# Fitting a nanobody to a strand and helix surface of a PqqD chaperone

An exposed β-strand offers backbone hydrogen bonds to a partner that can line up with it, while a neighboring helix asks for side chains of matching shape and charge. The site here presents both, mixing hydrophobic and charged residues, and a binder has to accommodate them in one pose. The target is a lasso peptide biosynthesis PqqD family chaperone from an unclassified Kitasatospora, possibly a single domain of it, and the binder is a 125-residue nanobody. All structures and binding effects described here are computed, and none is measured.

Target sequence: MTPRVVPHVTLVRESEAAVLLDKKSGKYFRLNRLGADVFELLSAGQSPEEITETLRKRFPAARERIPEDVLRLVEQLRAARIVVDR

Starting nanobody: QVQLQESGGGTVQPGGSLKLSCSAAPEAFKRFQLMGWFRQAPGQEREFVAGIDASGLLTYYADSVKGRFTISRDNAMNAVYLQMNSVKAEDTAVYYCAATGSRRPSRYAEDWAYWGQGTQVTVSS

Residues are numbered sequentially along each chain, without an antibody numbering scheme. Every round edits the nanobody and compares it with the reference, the best design so far. At the outset, the CDR2 loop pairs its backbone with target Arg30 and Asn32, while CDR3 touches Tyr28, Phe29 and the helix bearing Gln76.

## The loops facing the target helix

What does Arg103Ile do in CDR3, where the arginine hydrogen-bonds to target Gln76 through a backbone contact and rests on Ala79? The edit is predicted to be strongly deleterious. No reliable pose emerges, perhaps because a short, β-branched side chain cannot lie along the helix as arginine does.

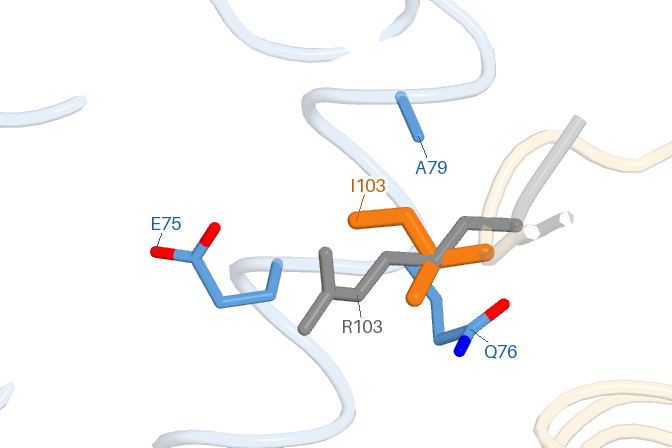
Arg103Ile near target Glu75, Gln76 and Ala79, with the old side chain gray, the new one orange and target residues blue. Here and below, any dashes link polar atoms that lie close in one sampled model; the text counts only contacts that most of the models share.

Binder Ser55, in CDR2, only grazes target Arg72. How does Ser55Leu fare? By the model, the variant is far less likely to bind, and its placement is uncertain. A lightly touching residue may still have little room to grow.

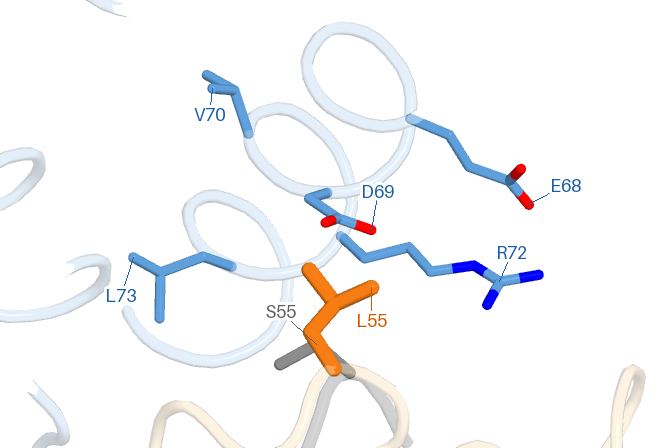
Ser55Leu near target Asp69, Arg72 and Leu73.

Binder Arg104 lies close to target Arg81, which shares its positive charge. What follows from Arg104Ser? The prediction is strongly deleterious, with no well-defined complex. Any relief from repulsion seems outweighed by the loss of a long, basic side chain, though the contacts do not show why.

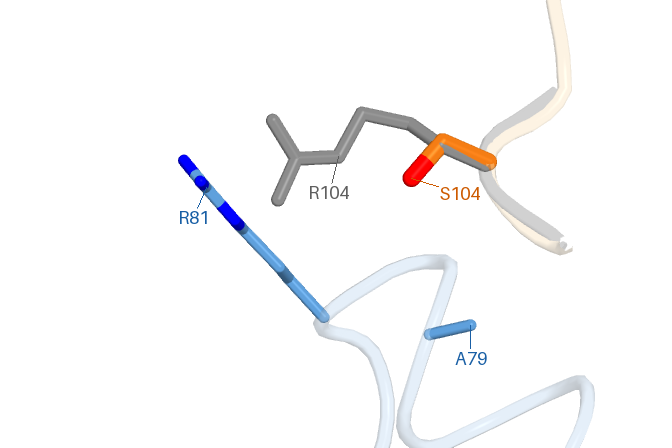
Arg104Ser, overlaid on the reference pose, with target Ala79 and Arg81.

Binder Leu57 shares a backbone hydrogen bond with target Asn32 and nestles against Asn32, Leu34, Gly35 and Leu73, while binder Arg103 meets Gln76 and Ala79. What about Leu57Lys + Arg103Leu? The pair is much less likely to bind, by the model, which cannot place it confidently. Lysine plausibly brings a charge into a largely nonpolar patch, but this round cannot separate the two edits.

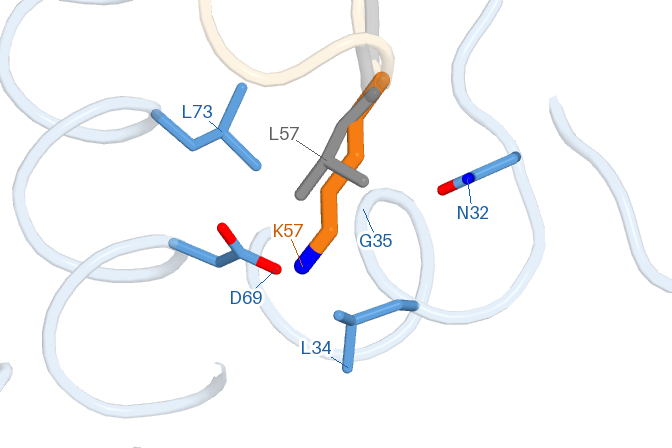
Leu57Lys, overlaid on the reference pose, with target Asn32, Leu34, Gly35 and Leu73.

The nanobody has its own Leu34, in CDR1, which just brushes target Gln76. What is the effect of Leu34Asn? It is predicted to be highly deleterious and leaves the pose unresolved. So faint a contact hardly explains this; the leucine may instead support the nanobody's own loops.

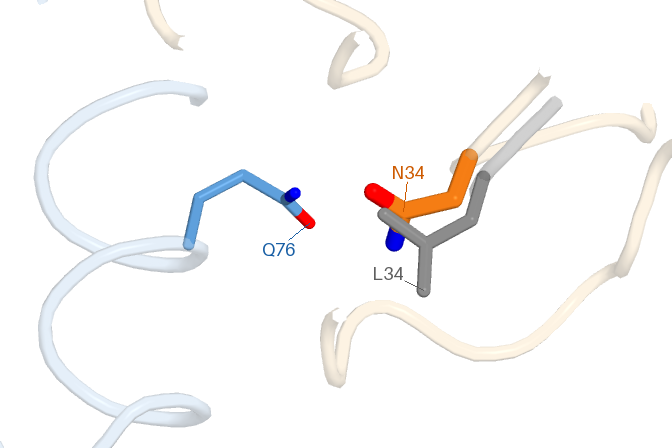
Binder Leu34Asn beside target Gln76.

How does Ser55Asp behave, given the binder serine's marginal contact with target Arg72? By the model, binding becomes much less likely, and no dependable pose forms. Aspartate could in principle pair with arginine, but target Asp69 is also nearby. Together with the leucine result, this suggests a position suited to something small and uncharged.

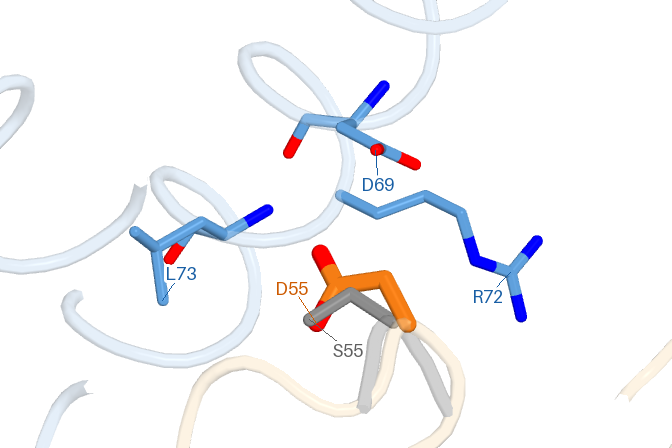
Ser55Asp, overlaid on the reference pose, with target Asp69, Arg72 and Leu73.

## CDR2 packing and the CDR3 loop

What happens with Leu57Ile, an exchange of isomers at the binder residue touching target Asn32, Leu34, Gly35 and Leu73? The edit is predicted to be beneficial and enters the reference. Ile57 keeps the backbone bond and the packing on Asn32 and Leu73, trading Leu34 and Gly35 for Asp69. Binder Arg104 also settles against target Ala79. Isoleucine's β-branch favors an extended backbone, which may steady the pairing with Asn32.

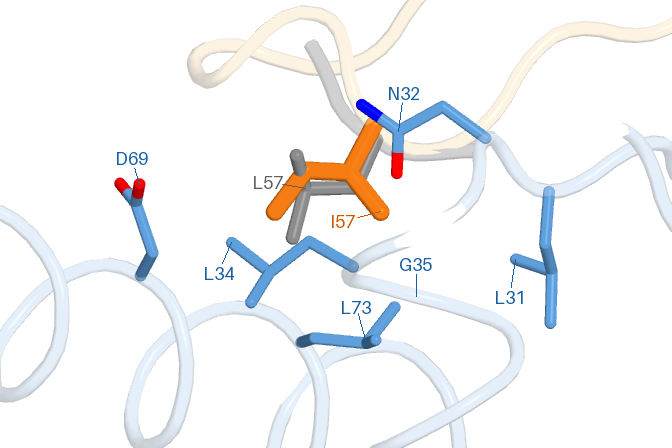
Leu57Ile among target Asn32, Leu34, Gly35, Asp69 and Leu73.

Binder Gly101, in CDR3, makes no persistent contact with the target. What comes of Gly101Ser? The variant is more likely to bind, by the model, and becomes the reference. Serine makes no lasting contact either, so the interface offers no explanation. Replacing a flexible glycine may help hold the loop in shape.

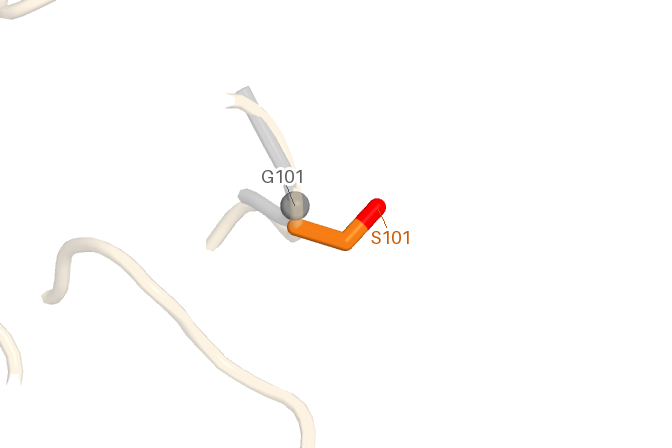
Gly101Ser, with no target residue close enough to be drawn.

Binder Leu34 and Tyr108 sit at the fringe, lightly touching target Gln76 and Lys27 respectively. How does Leu34Lys + Tyr108Arg turn out? The combination is predicted to be severely deleterious, with no trustworthy pose. Lysine might disturb the loop packing, or arginine might repel Lys27; neither is tested alone.

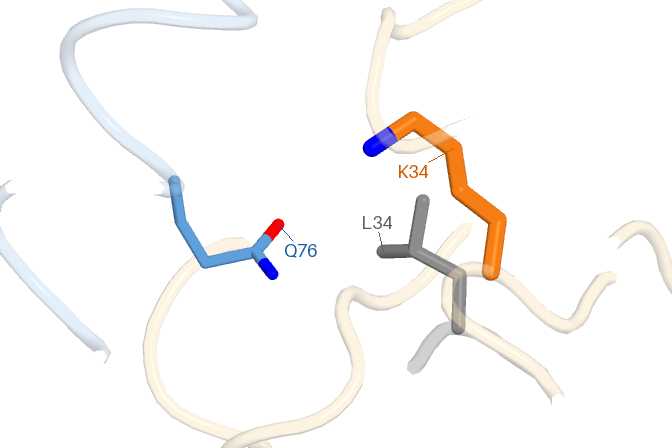
Binder Leu34Lys beside target Gln76.

In the current reference, binder Arg103 leans on target Glu75, and Arg104 on Ala79. What does Arg103Phe + Arg104Lys bring? The pair is predicted to be beneficial, and both edits are carried forward. Phe103 spreads across Arg72, Glu75 and Gln76, while Lys104 only skims Ala79. Binder Ile57 loses its contact with target Leu73, and binder Arg107 its packing on Lys27. A flat ring may cover the hydrocarbon stems of the helix's polar side chains better than isoleucine could, though the gain cannot be assigned to either edit alone.

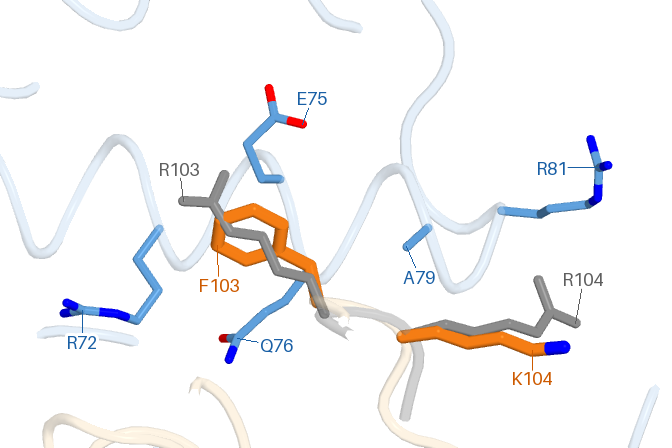
Arg103Phe + Arg104Lys with target Arg72, Glu75, Gln76, Ala79 and Arg81.

Binder Pro105 sits against target Phe29 and Ala80. What is the result of Pro105Thr? By the model, this variant is far less likely to bind and finds no settled position. Proline probably both fixes the bend of CDR3 and offers a compact nonpolar surface, a combination threonine lacks.

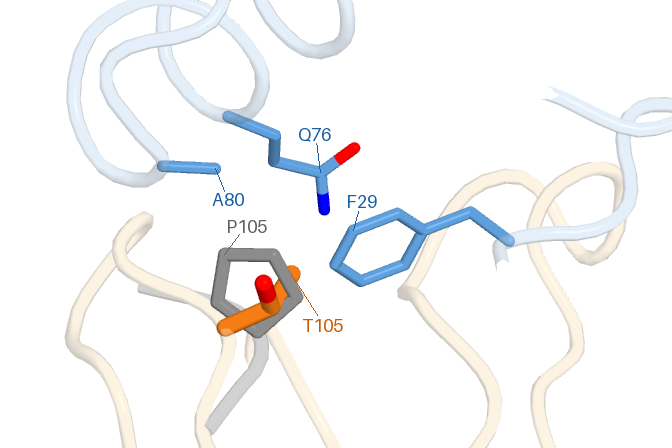
Pro105Thr, overlaid on the reference pose, with target Phe29, Gln76 and Ala80.

## Around target Asn32 and Gln76

Binder Ile57 now contacts target Asn32, Leu34 and Asp69, with its backbone still bonded to Asn32. How does Ile57Lys compare? It is predicted to be strongly deleterious, and the pose is no longer reliable. Any attraction to Asp69 apparently fails to pay for a long, charged side chain in place of a compact hydrophobic one.

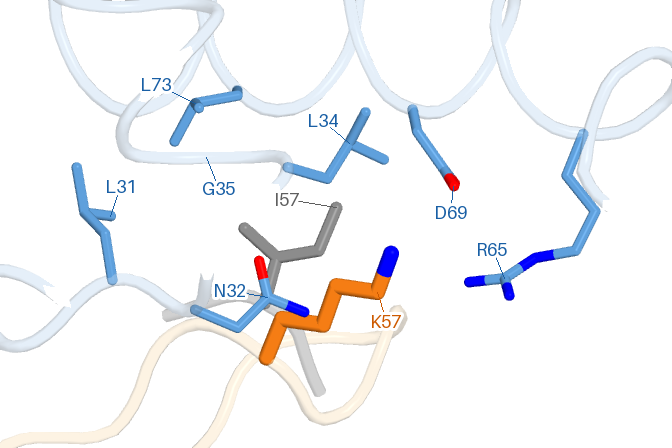
Ile57Lys, overlaid on the reference pose, with target Asn32, Leu34, Asp69 and Leu73.

What of Ile57Leu, which returns the starting residue to that spot beside target Asn32, Leu34 and Asp69? The variant is much less likely to bind, by the model. Yet leucine keeps those contacts and the backbone bond, and adds Gly35 and Leu73. Binder Ser55 gains packing on target Asp69, and Leu58 on Leu73. Meanwhile, binder Phe103 loses target Arg72, and Arg107 approaches the similarly charged Lys27. These shifts, or the lost β-branch, may explain why broader contact does not help.

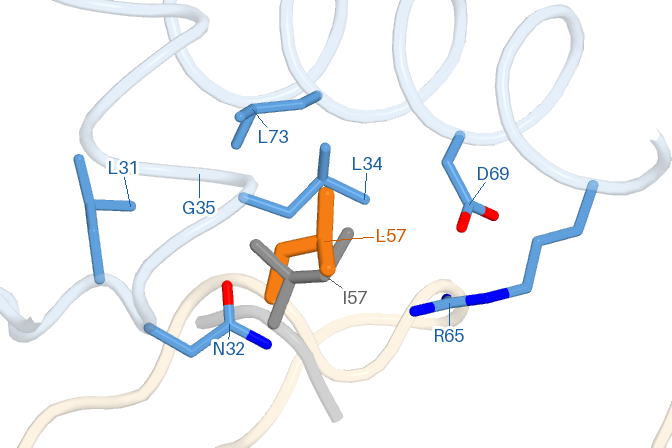
Ile57Leu among target Asn32, Leu34, Gly35, Asp69 and Leu73.

How does Leu34Glu + Tyr108Met fare at the binder residues that graze target Gln76 and Lys27? The predicted effect is strongly deleterious. Glu34 does form a hydrogen bond to Gln76, while Met108 has no steady contact. Binder Ile57 regains target Leu73, and Arg107 regains Lys27. The new bond may be too little to offset losing the leucine, the tyrosine or both.

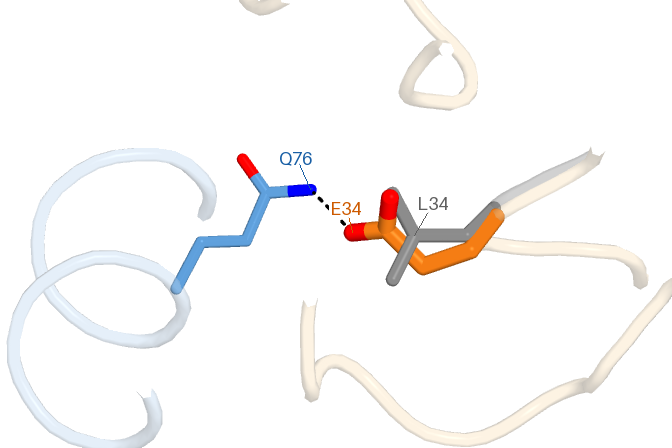
Binder Leu34Glu beside target Gln76.

Binder Asp53 rests on target Gln76, and Ser55 lightly touches Asp69 and Arg72. What does Asp53Ser + Ser55Ile do? By the model, binding is far less likely, with no convincing pose. This fits the idea of limited room at position 55, although the loss of Asp53 could contribute too.

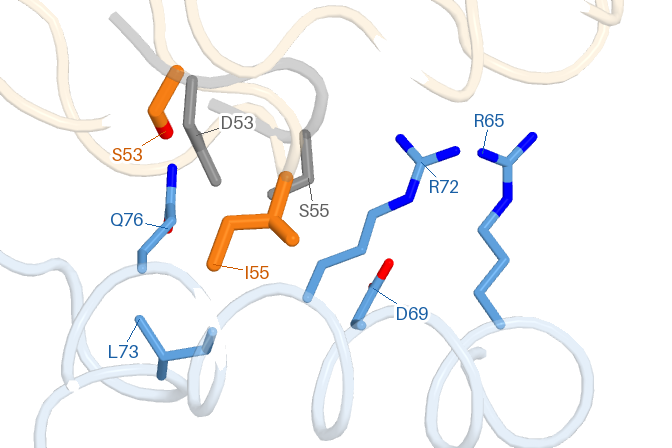
Asp53Ser + Ser55Ile near target Asp69, Arg72, Leu73 and Gln76.

And Ile57Arg, at the binder residue packed against target Asn32, Leu34 and Asp69? It is predicted to be highly deleterious, and the model cannot seat the nanobody with confidence. As with lysine, length and charge seem a poor match for this patch, despite the nearby aspartate.

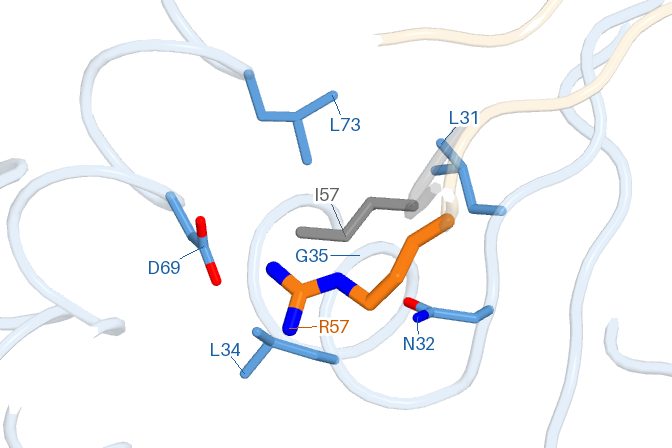
Ile57Arg, overlaid on the reference pose, with target Asn32, Leu34, Asp69 and Leu73.

## Beside the strand at target Phe29

Binder Ile57 lies by target Asn32, Leu34 and Asp69, and Pro105 by Phe29 and Ala80. What follows from Ile57Leu + Pro105His? The pair is much less likely to bind, by the model, and has no secure pose. Leucine alone already carries a large predicted cost, so histidine's share is unknown; it clearly provides no rescue.

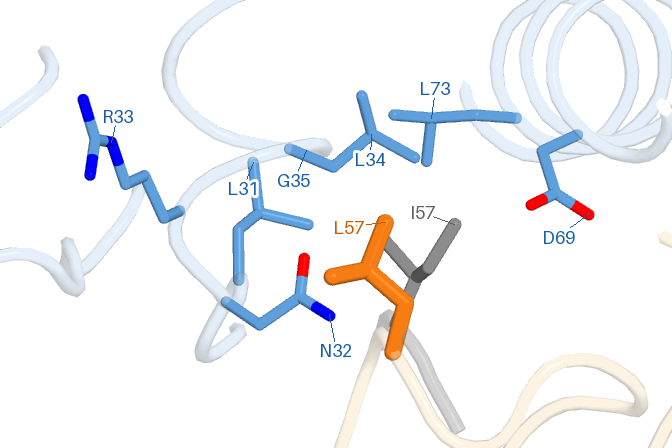
Ile57Leu, overlaid on the reference pose, with target Asn32, Leu34, Asp69 and Leu73.

Binder Leu58 packs against target Phe29 and Leu31. How does Leu58Tyr perform? The edit is predicted to be severely deleterious, leaving the complex ill-defined. A larger ring with a hydroxyl may not fit the hydrophobic space between strand and helix.

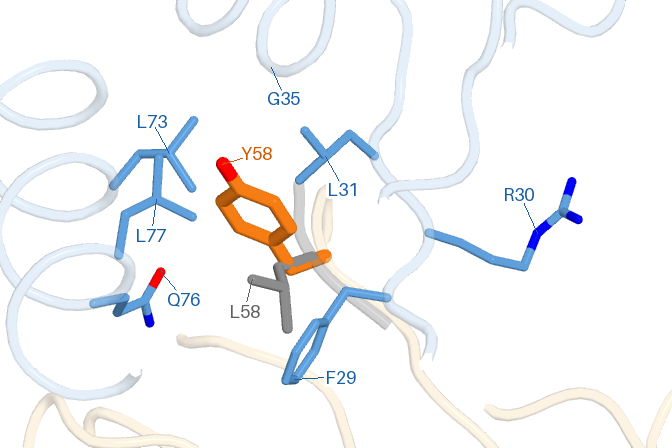
Leu58Tyr, overlaid on the reference pose, with target Phe29, Leu31, Leu73 and Leu77.

What about Leu34Val + Leu58Ile, which keeps both binder positions aliphatic, one brushing target Gln76 and the other on Phe29 and Leu31? By the model, the variant is far less likely to bind, and no reliable pose appears. Either edit could be responsible. Hydrophobicity alone seems insufficient, and leucine's shape may matter at one or both positions.

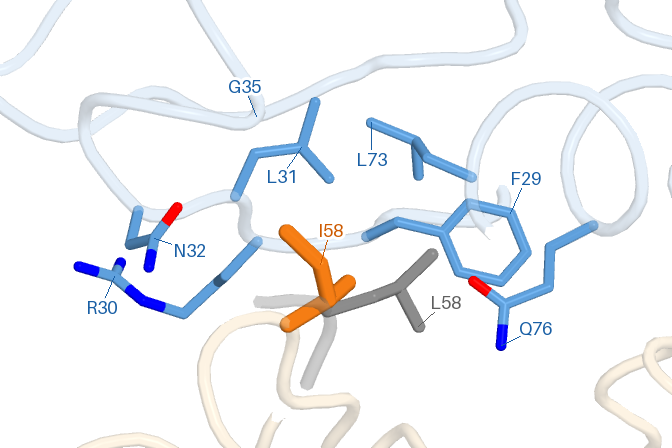
Leu58Ile, overlaid on the reference pose, with target Phe29, Leu31 and Leu73.

## The interface as a whole

The best design carries Leu57Ile + Gly101Ser + Arg103Phe + Arg104Lys. It has a confidently predicted interface and is far more likely to bind than the starting nanobody, by the model.

Final nanobody: QVQLQESGGGTVQPGGSLKLSCSAAPEAFKRFQLMGWFRQAPGQEREFVAGIDASGILTYYADSVKGRFTISRDNAMNAVYLQMNSVKAEDTAVYYCAATSSFKPSRYAEDWAYWGQGTQVTVSS

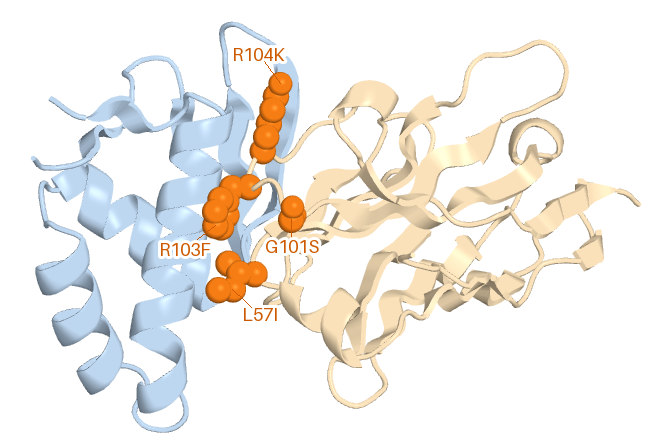
The final complex, with the target pale blue, the binder pale orange and side chains that differ from the start as orange spheres.

Along the target strand, the predictions favor backbone pairing backed by closely fitted nonpolar side chains. Binder Ile57 and Thr59 bond to the backbones of target Asn32 and Arg30, and binder Arg107 to that of Tyr28. Binder Leu58, Tyr60 and Pro105 gather around target Phe29, while Tyr61 rests on Arg30. Position 57 does best with β-branched isoleucine, position 58 with leucine and position 105 with proline.

Along the helix, the predictions favor an aromatic ring at binder position 103, spanning target Arg72, Glu75 and Gln76, together with a long, basic residue at 104. Binder Gln33 hydrogen-bonds to target Arg72, Ala54 packs against it, and Asp53 meets Gln76. Residues with little or no contact matter too: serine is preferred at binder positions 55 and 101, and leucine at 34.

The changes to avoid, by these predictions, are positive charge or a return to leucine at 57, bulk or negative charge at 55, tyrosine at 58, isoleucine at 103, serine at 104, threonine at 105 and a polar replacement at 34. An added contact or hydrogen bond is not enough reason to give up a side chain that already fits.